Nanobody mutants against a Bifidobacterium prevent-host-death family protein

The target is a prevent-host-death family protein from Bifidobacterium.

Target sequence: MTIFQASDLAAKRTEVLQAARDGKAVIRDPQGQGLVMLPENRLQNLEQYNQWSLHLERLRRIIASGRRPSIAELGELAWLRVFDNEDLESFCEDLSDQLIACSADEDYSQLEQMIKEWKVTAGQLEDPLRKRILLHNGVDPDDFDDAKPFMEQDNVQ

Starting nanobody, numbered sequentially along the chain: DVQLVESGGGLVQPGGSLRLSCAASGFTFSDYTMGWFRQAPGKEREFIGAINKDGGTTYYAVSEKGRFTISRDNSKNTLYLQMNSLRPEDTAVYYCAASSHKSLFYLFRSPDYWGQGTLVTVSS

Here is the predicted structure of the unmutated complex.
């Protein structure tokens, strides 16, 4: 593994770029700090894997507790609130399978498609939490303009 | 030799009620998540509601606003849709669908079986 100096970005440009294409180019700046140049898709894949692996672990811990996750606990995944815990378990299984496959293939397009399909499904389900909040405040859910439909399982009586 | 057969469709006046049935055969009904969909002329098929294997959990489309009730009787291998306060916009062919997967997601994306449909016409 060749370690480049900052001056090599000009003097050995072709060699630095080829090292990056081959995996990574390691560059020392004038202060001795190590920097790396790598293919953009490789960095994006590492970021995707890290982010979704953390989401998966957090979701599994919430589901294992046996209670419904709150919107605050879901955070960026708040769109999952329409699903019951059995659906959330299936989502975690699908996510786990895609992380393994996408990591092996070095291609996360199938994970992105899976997430999109789950989001489309979530948008068709009535959201019982939103319905409960609105009814508790004495406001009919029909009195609000739809920005995005939510639908969820509801024990209708 | 799997079959899903919808029945109970017909002509009804606005404000009326209908109860649709979906009789299942050729598979273990209690192992399947079941759902109702409809398709109006010139429109895409849309979700109405779904019910899990034991009947303990139901899901409804946002557009229904509590007018429709889904239920099932596993002893009779039959899925039901009670439709109240019918409007002309409810005119469509109504389909039942079945999925062996535990998650509702797969009923939307790739149900194992579809029925042939029953026509509901709401007209004054």

None of these binders has been made or assayed, so every structure and binding effect is a prediction.

1. Problem: What does L104R do to the starting nanobody's affinity for the target? Solution: It lowers predicted affinity sharply. Leu104, in the binder's CDR3, rests against target Leu125 and hydrogen-bonds through its backbone to target Asp87. The mutant has no reliable binding pose, perhaps because a long, charged side chain suits this nonpolar contact poorly. The starting design remains the incumbent, the best design so far and the basis of the next mutant.

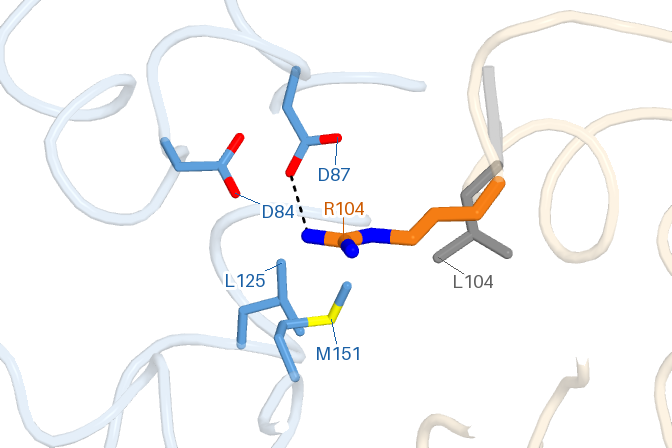
L104R is shown with the old side chain in grey, the new one in orange and target Asp84, Asp87, Leu125 and Met151 in blue. Here and below, any dashes link polar atoms that lie close in one sampled model; the discussion ignores those that don't recur across predictions.

2. Problem: Does T57Y leave the binder's affinity intact? Solution: No, predicted affinity drops steeply. Thr57, in CDR2, only grazes target Asp84, yet with tyrosine there the binder cannot be placed with confidence. So faint a contact hardly accounts for the loss, though a bulky aromatic ring may be difficult to accommodate beside this acidic loop.

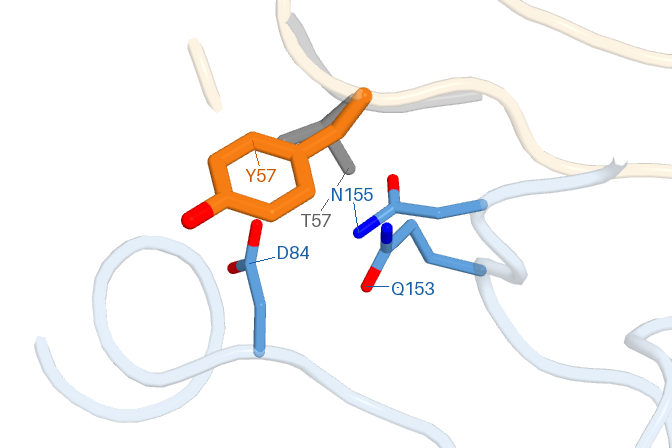
T57Y is laid onto the earlier design's pose, beside target Asp84, Gln153 and Asn155.

3. Problem: Is the interaction with the target likely to be reinforced by Y106N? Solution: No, it is predicted to be undermined. Tyr106 in CDR3 hydrogen-bonds to target Asp94, whereas the mutant yields no dependable model of the complex. Asparagine can form hydrogen bonds too, but it may lack the reach and broad surface that the tyrosine ring provides.

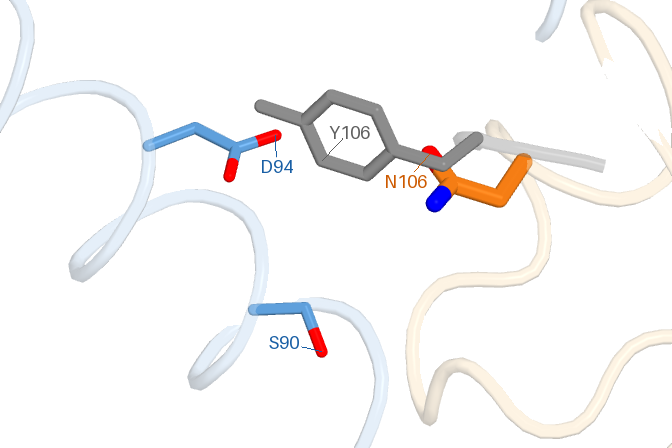
Y106N is shown with target Ser90 and Asp94.

4. Problem: Is complex formation favoured or disfavoured by Y59V? Solution: Disfavoured, by prediction. Tyr59 in CDR2 hydrogen-bonds to target Asp84 and Asp87 and lies against target Leu125. With valine, the binding arrangement becomes uncertain. This short, branched side chain probably cannot span the space that the ring occupies between the acidic residues and the leucine.

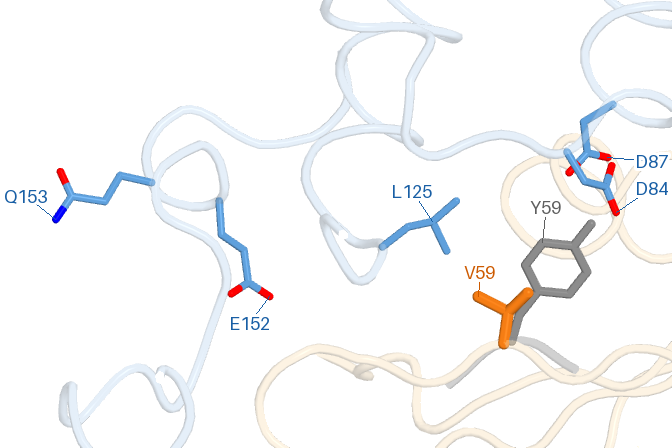
Y59V is shown with target residues including Asp84, Asp87 and Leu125.

5. Problem: Say what F108I does to affinity for the target. Solution: It raises predicted affinity. Phe108 in CDR3 touches target Thr121, Gln124 and Leu125, and isoleucine keeps the contacts with Thr121 and Leu125. The binder repositions, its Phe105 gaining a backbone hydrogen bond to target Asp87 while its Lys65 stops packing against target Asp142. A smaller hydrophobic residue may let CDR3 settle more comfortably. This mutant becomes the incumbent.

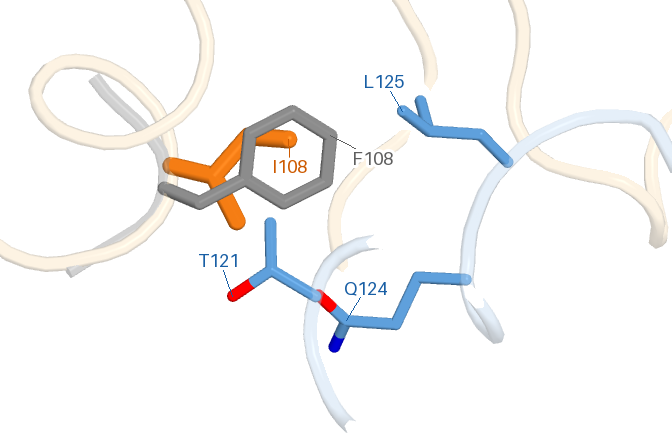
F108I is shown with target Thr121, Gln124 and Leu125.

6. Problem: Is affinity preserved after F105W? Solution: No, it is expected to fall greatly. Phe105 in CDR3 nestles against target Glu117, Trp118 and Thr121, with its backbone bonded to target Asp87. No trustworthy pose emerges for the tryptophan mutant, which suggests that the fused rings are too large for this site.

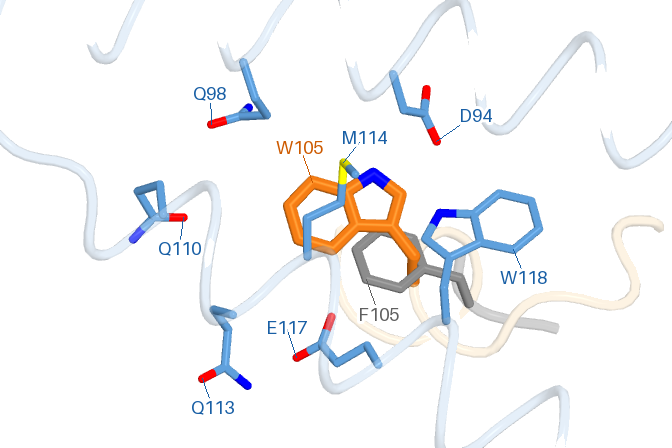
F105W is shown with target residues including Asp94, Met114, Glu117 and Trp118.

7. Problem: Is T57R likely to reinforce the interaction? Solution: Yes, the modelled interaction is stronger. In the incumbent, binder Thr57 merely brushes target Gln153 and Val156. Arginine lies along target Asp84 and Glu86 and forms salt bridges with both, as well as with Asp87. Its flexible chain and positive charge plausibly suit this acidic cluster in a way that tyrosine does not. The incumbent now carries T57R+F108I.

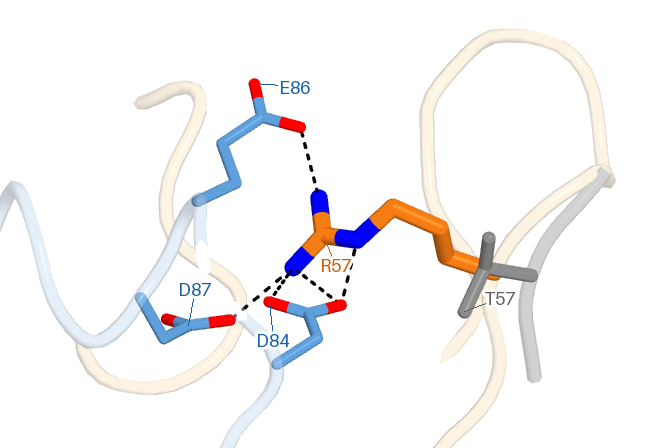
T57R is shown with target Asp84, Glu86 and Asp87, with the old binder laid onto the new pose.

8. Problem: Does S103V favour or disfavour formation of the complex? Solution: It is predicted to disfavour it. Ser103 in CDR3 hydrogen-bonds to target Asp87, while valine only presses against target Asp87 and Ser90. As the binder moves, its Lys102 gains contact with target Glu86, but its Phe105 loses the backbone bond to Asp87. The likely cost is placing a nonpolar group where a carboxylate had a hydroxyl partner.

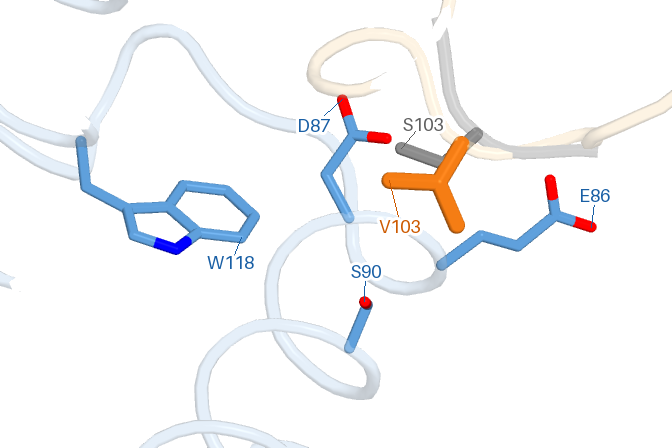
S103V is shown with target Glu86, Asp87, Ser90 and Trp118, with the old binder laid onto the new pose.

9. Problem: What effect does Y59W have on affinity? Solution: Predicted affinity is about the same. Binder Tyr59 now contacts target Phe83, Asp84, Asp87 and Leu125, hydrogen-bonding to the aspartates and to the Asp84 backbone. Tryptophan, in an altered pose, only skims Asp84. The contacts do not explain why so much can be lost at no clear cost. The incumbent keeps its tyrosine.

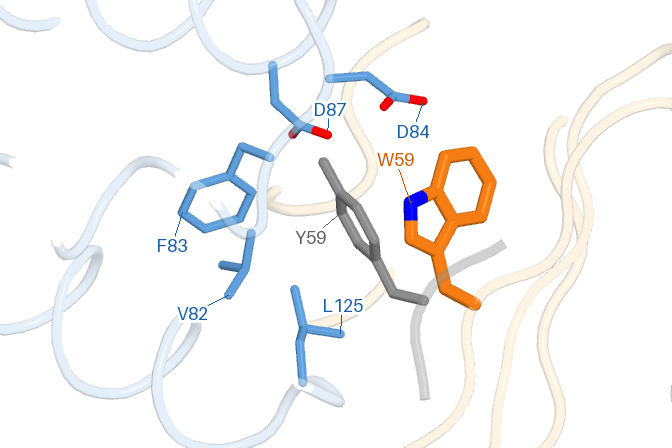
Y59W is shown with target Val82, Phe83, Asp84, Asp87 and Leu125.

10. Problem: Does Y106Q leave binding affinity intact? Solution: No, computed affinity drops. Binder Tyr106 both leans on target Asp94 and hydrogen-bonds to it, whereas glutamine finds no lasting partner. The binder shifts and its Lys102 meets target Glu86, evidently without making up the difference. Together with Y106N, this suggests that a polar amide cannot stand in for the ring and its hydroxyl.

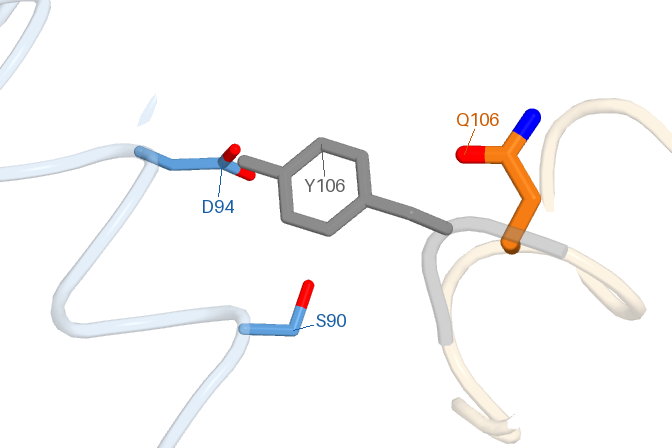
Y106Q is shown with target Ser90 and Asp94.

11. Problem: Is the interaction likely to be strengthened by F105Y? Solution: No, it is predicted to stay much as it is. Like binder Phe105, tyrosine contacts target Trp118 and Thr121 and makes the backbone bond to target Asp87. With a change in pose, it trades target Glu117 for Phe83. The site seems to tolerate the added hydroxyl without rewarding it, and Phe105 stays.

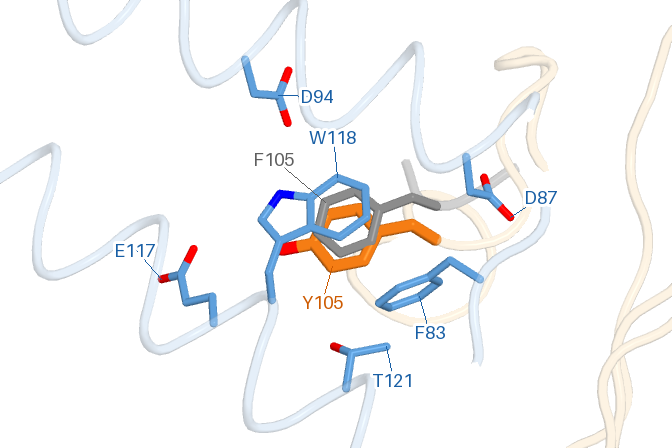
F105Y is shown with target residues including Phe83, Glu117, Trp118 and Thr121.

12. Problem: Is association with the target favoured or disfavoured by L104Y? Solution: Disfavoured, according to the prediction. Binder residue 104 keeps its backbone hydrogen bond to target Asp87, and the ring adds no contact. Nearby, binder Tyr59 loses a hydrogen bond to target Asp84 and gains one to the backbone of target Val82. The larger side chain may disturb its neighbours while contributing little itself.

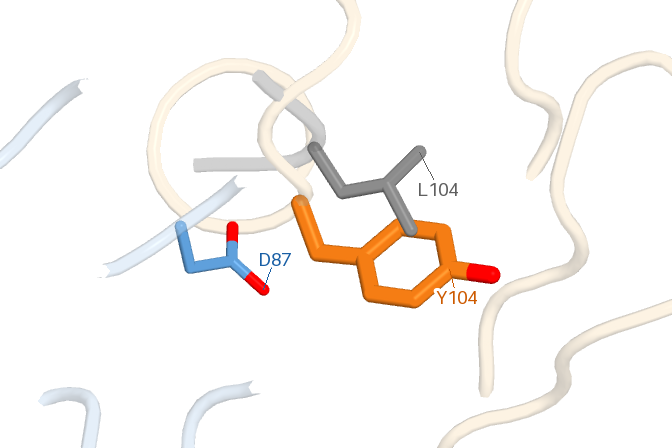
L104Y is shown with target Asp87.

13. Problem: State what L104V does to affinity for the target. Solution: It raises computed affinity. Valine retains leucine's backbone bond to target Asp87 and adds nonpolar contact with target Phe83. In the adjusted pose, binder Arg57 gains a hydrogen bond to the backbone of target Val82, while binder Phe105 loses its backbone bond to Asp87. Given the arginine and tyrosine results, a compact hydrophobic residue appears to fit best. The incumbent becomes T57R+L104V+F108I.

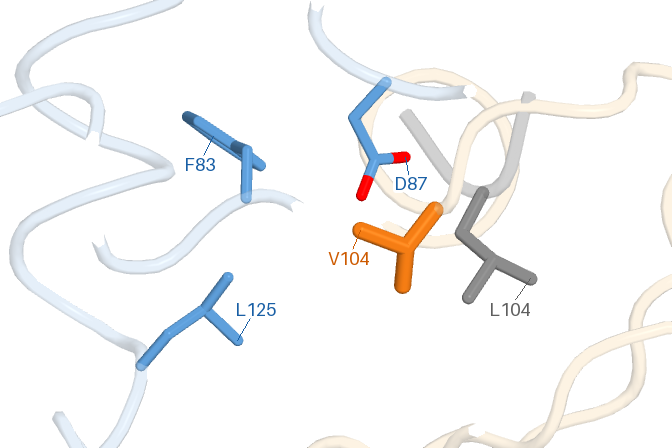
L104V is shown with target Phe83, Asp87 and Leu125.

14. Problem: Does the binder keep its affinity with F105H? Solution: Yes, predicted affinity is essentially intact. Histidine preserves phenylalanine's contacts with target Glu117, Trp118 and Thr121, and adds hydrogen bonds to Trp118 and Thr121. However, the binder moves and its Ile108 loses contact with Thr121. These changes may cancel, and the mutation is not carried forward.

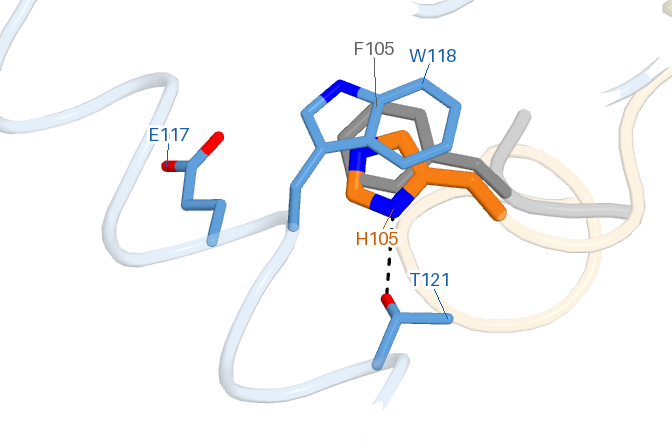
F105H is shown with target Glu117, Trp118 and Thr121.

15. Problem: Is H101G likely to reinforce the interaction with the target? Solution: No, it is expected to leave it about as it is. His101 in CDR3 has only glancing contact with target Ser90, and glycine has none that persists. As the pose changes, binder Arg57, Tyr59 and Tyr60 gain packing against target Asp84, Asp87 and Lys131, respectively. Binder Lys102 loses its salt bridge to target Glu93, possibly offsetting those gains. The incumbent stands.

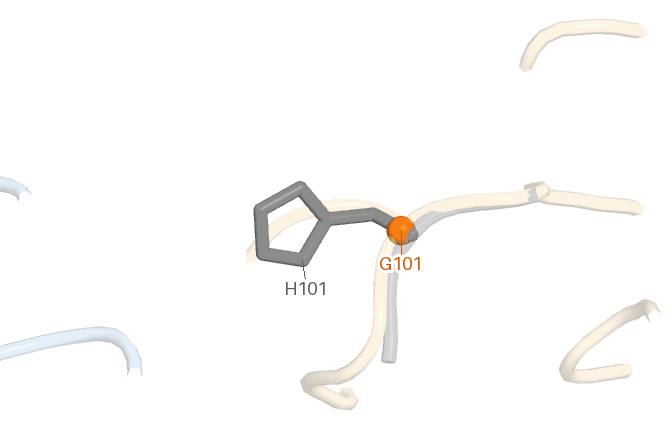
H101G is shown with the old binder laid onto the new pose and no target residue near enough to draw.

16. Problem: Is complex formation favoured or disfavoured by H101R? Solution: Neither; predicted binding is largely unaffected. Where binder His101 scarcely reaches target Ser90, arginine forms a salt bridge with target Asp94. The binder resettles, bringing its Tyr106 against Ser90 but breaking the bridge between its Lys102 and target Glu93. The new charge pairing may simply replace the old, and His101 is retained.

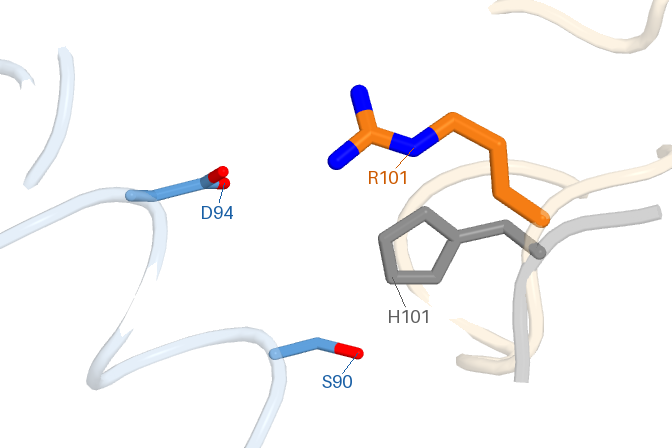
H101R is shown with target Ser90 and Asp94.

17. Problem: What does H101Q do to affinity? Solution: It leaves modelled affinity roughly unchanged. Glutamine gives up histidine's faint touch on target Ser90 and makes no stable contact of its own, while binder Tyr106 comes to rest against that serine. As with glycine and arginine, the result suggests that this side chain matters little, and the incumbent is kept.

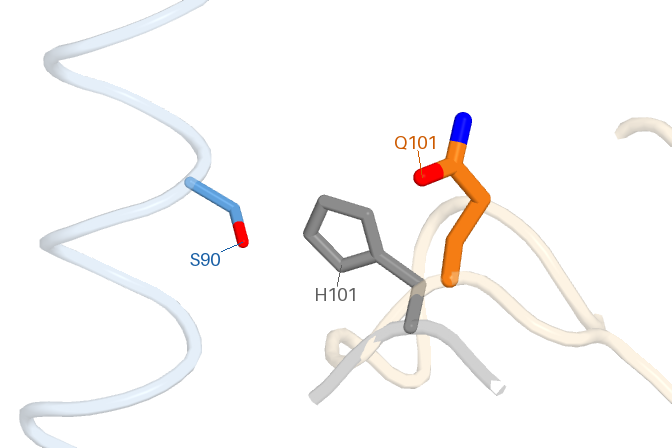
H101Q is shown with target Ser90.

The best design in the series is T57R+L104V+F108I, which has a confidently modelled interface and is predicted to bind far better than the starting nanobody.

Its sequence: DVQLVESGGGLVQPGGSLRLSCAASGFTFSDYTMGWFRQAPGKEREFIGAINKDGGRTYYAVSEKGRFTISRDNSKNTLYLQMNSLRPEDTAVYYCAASSHKSVFYLIRSPDYWGQGTLVTVSS

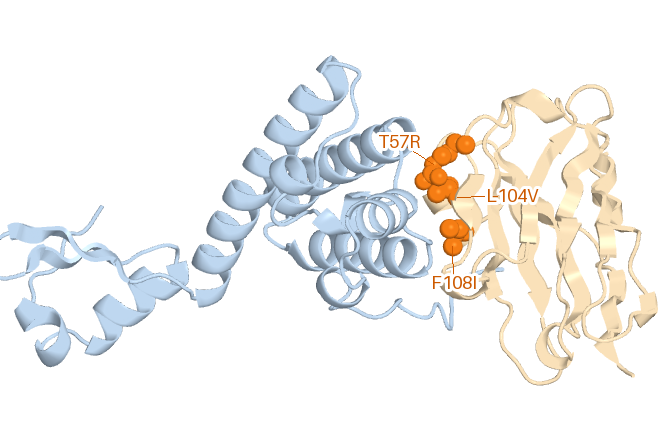
The whole final complex is shown with the target in pale blue, the binder in pale orange and the side chains that differ from the start as orange spheres.

The predictions favour a binder that meets the target's acidic stretch, from Asp84 to Asp94, with hydrogen-bond donors and positive charge. Binder Tyr59, Ser103 and the backbone of Val104 converge on target Asp87, binder Tyr106 reaches Asp94, and binder Lys102 pairs with Glu89 and Glu93. Arginine is preferred at binder position 57, although its role varies with the pose: it forms salt bridges when introduced, but a hydrogen bond to the backbone of target Val82 in the final model.

Around target Phe83, Trp118, Thr121 and Leu125, the predictions favour side chains of modest size: valine at binder position 104, isoleucine at 108 and a single aromatic ring at 105, where phenylalanine, tyrosine and histidine fare alike. Binder Arg109 pairs with target Glu117, framework Phe47 rests on target Leu125, and framework Tyr60 and Val62 bond backbone to backbone with target Glu126 and Gln124, though no mutant probes their importance.

Binder position 101 accepts every replacement tried, and position 59 tolerates tryptophan. The changes to avoid, by these predictions, are tyrosine at 57, valine at 59 or 103, arginine or tyrosine at 104, tryptophan at 105, and an amide side chain in place of Tyr106.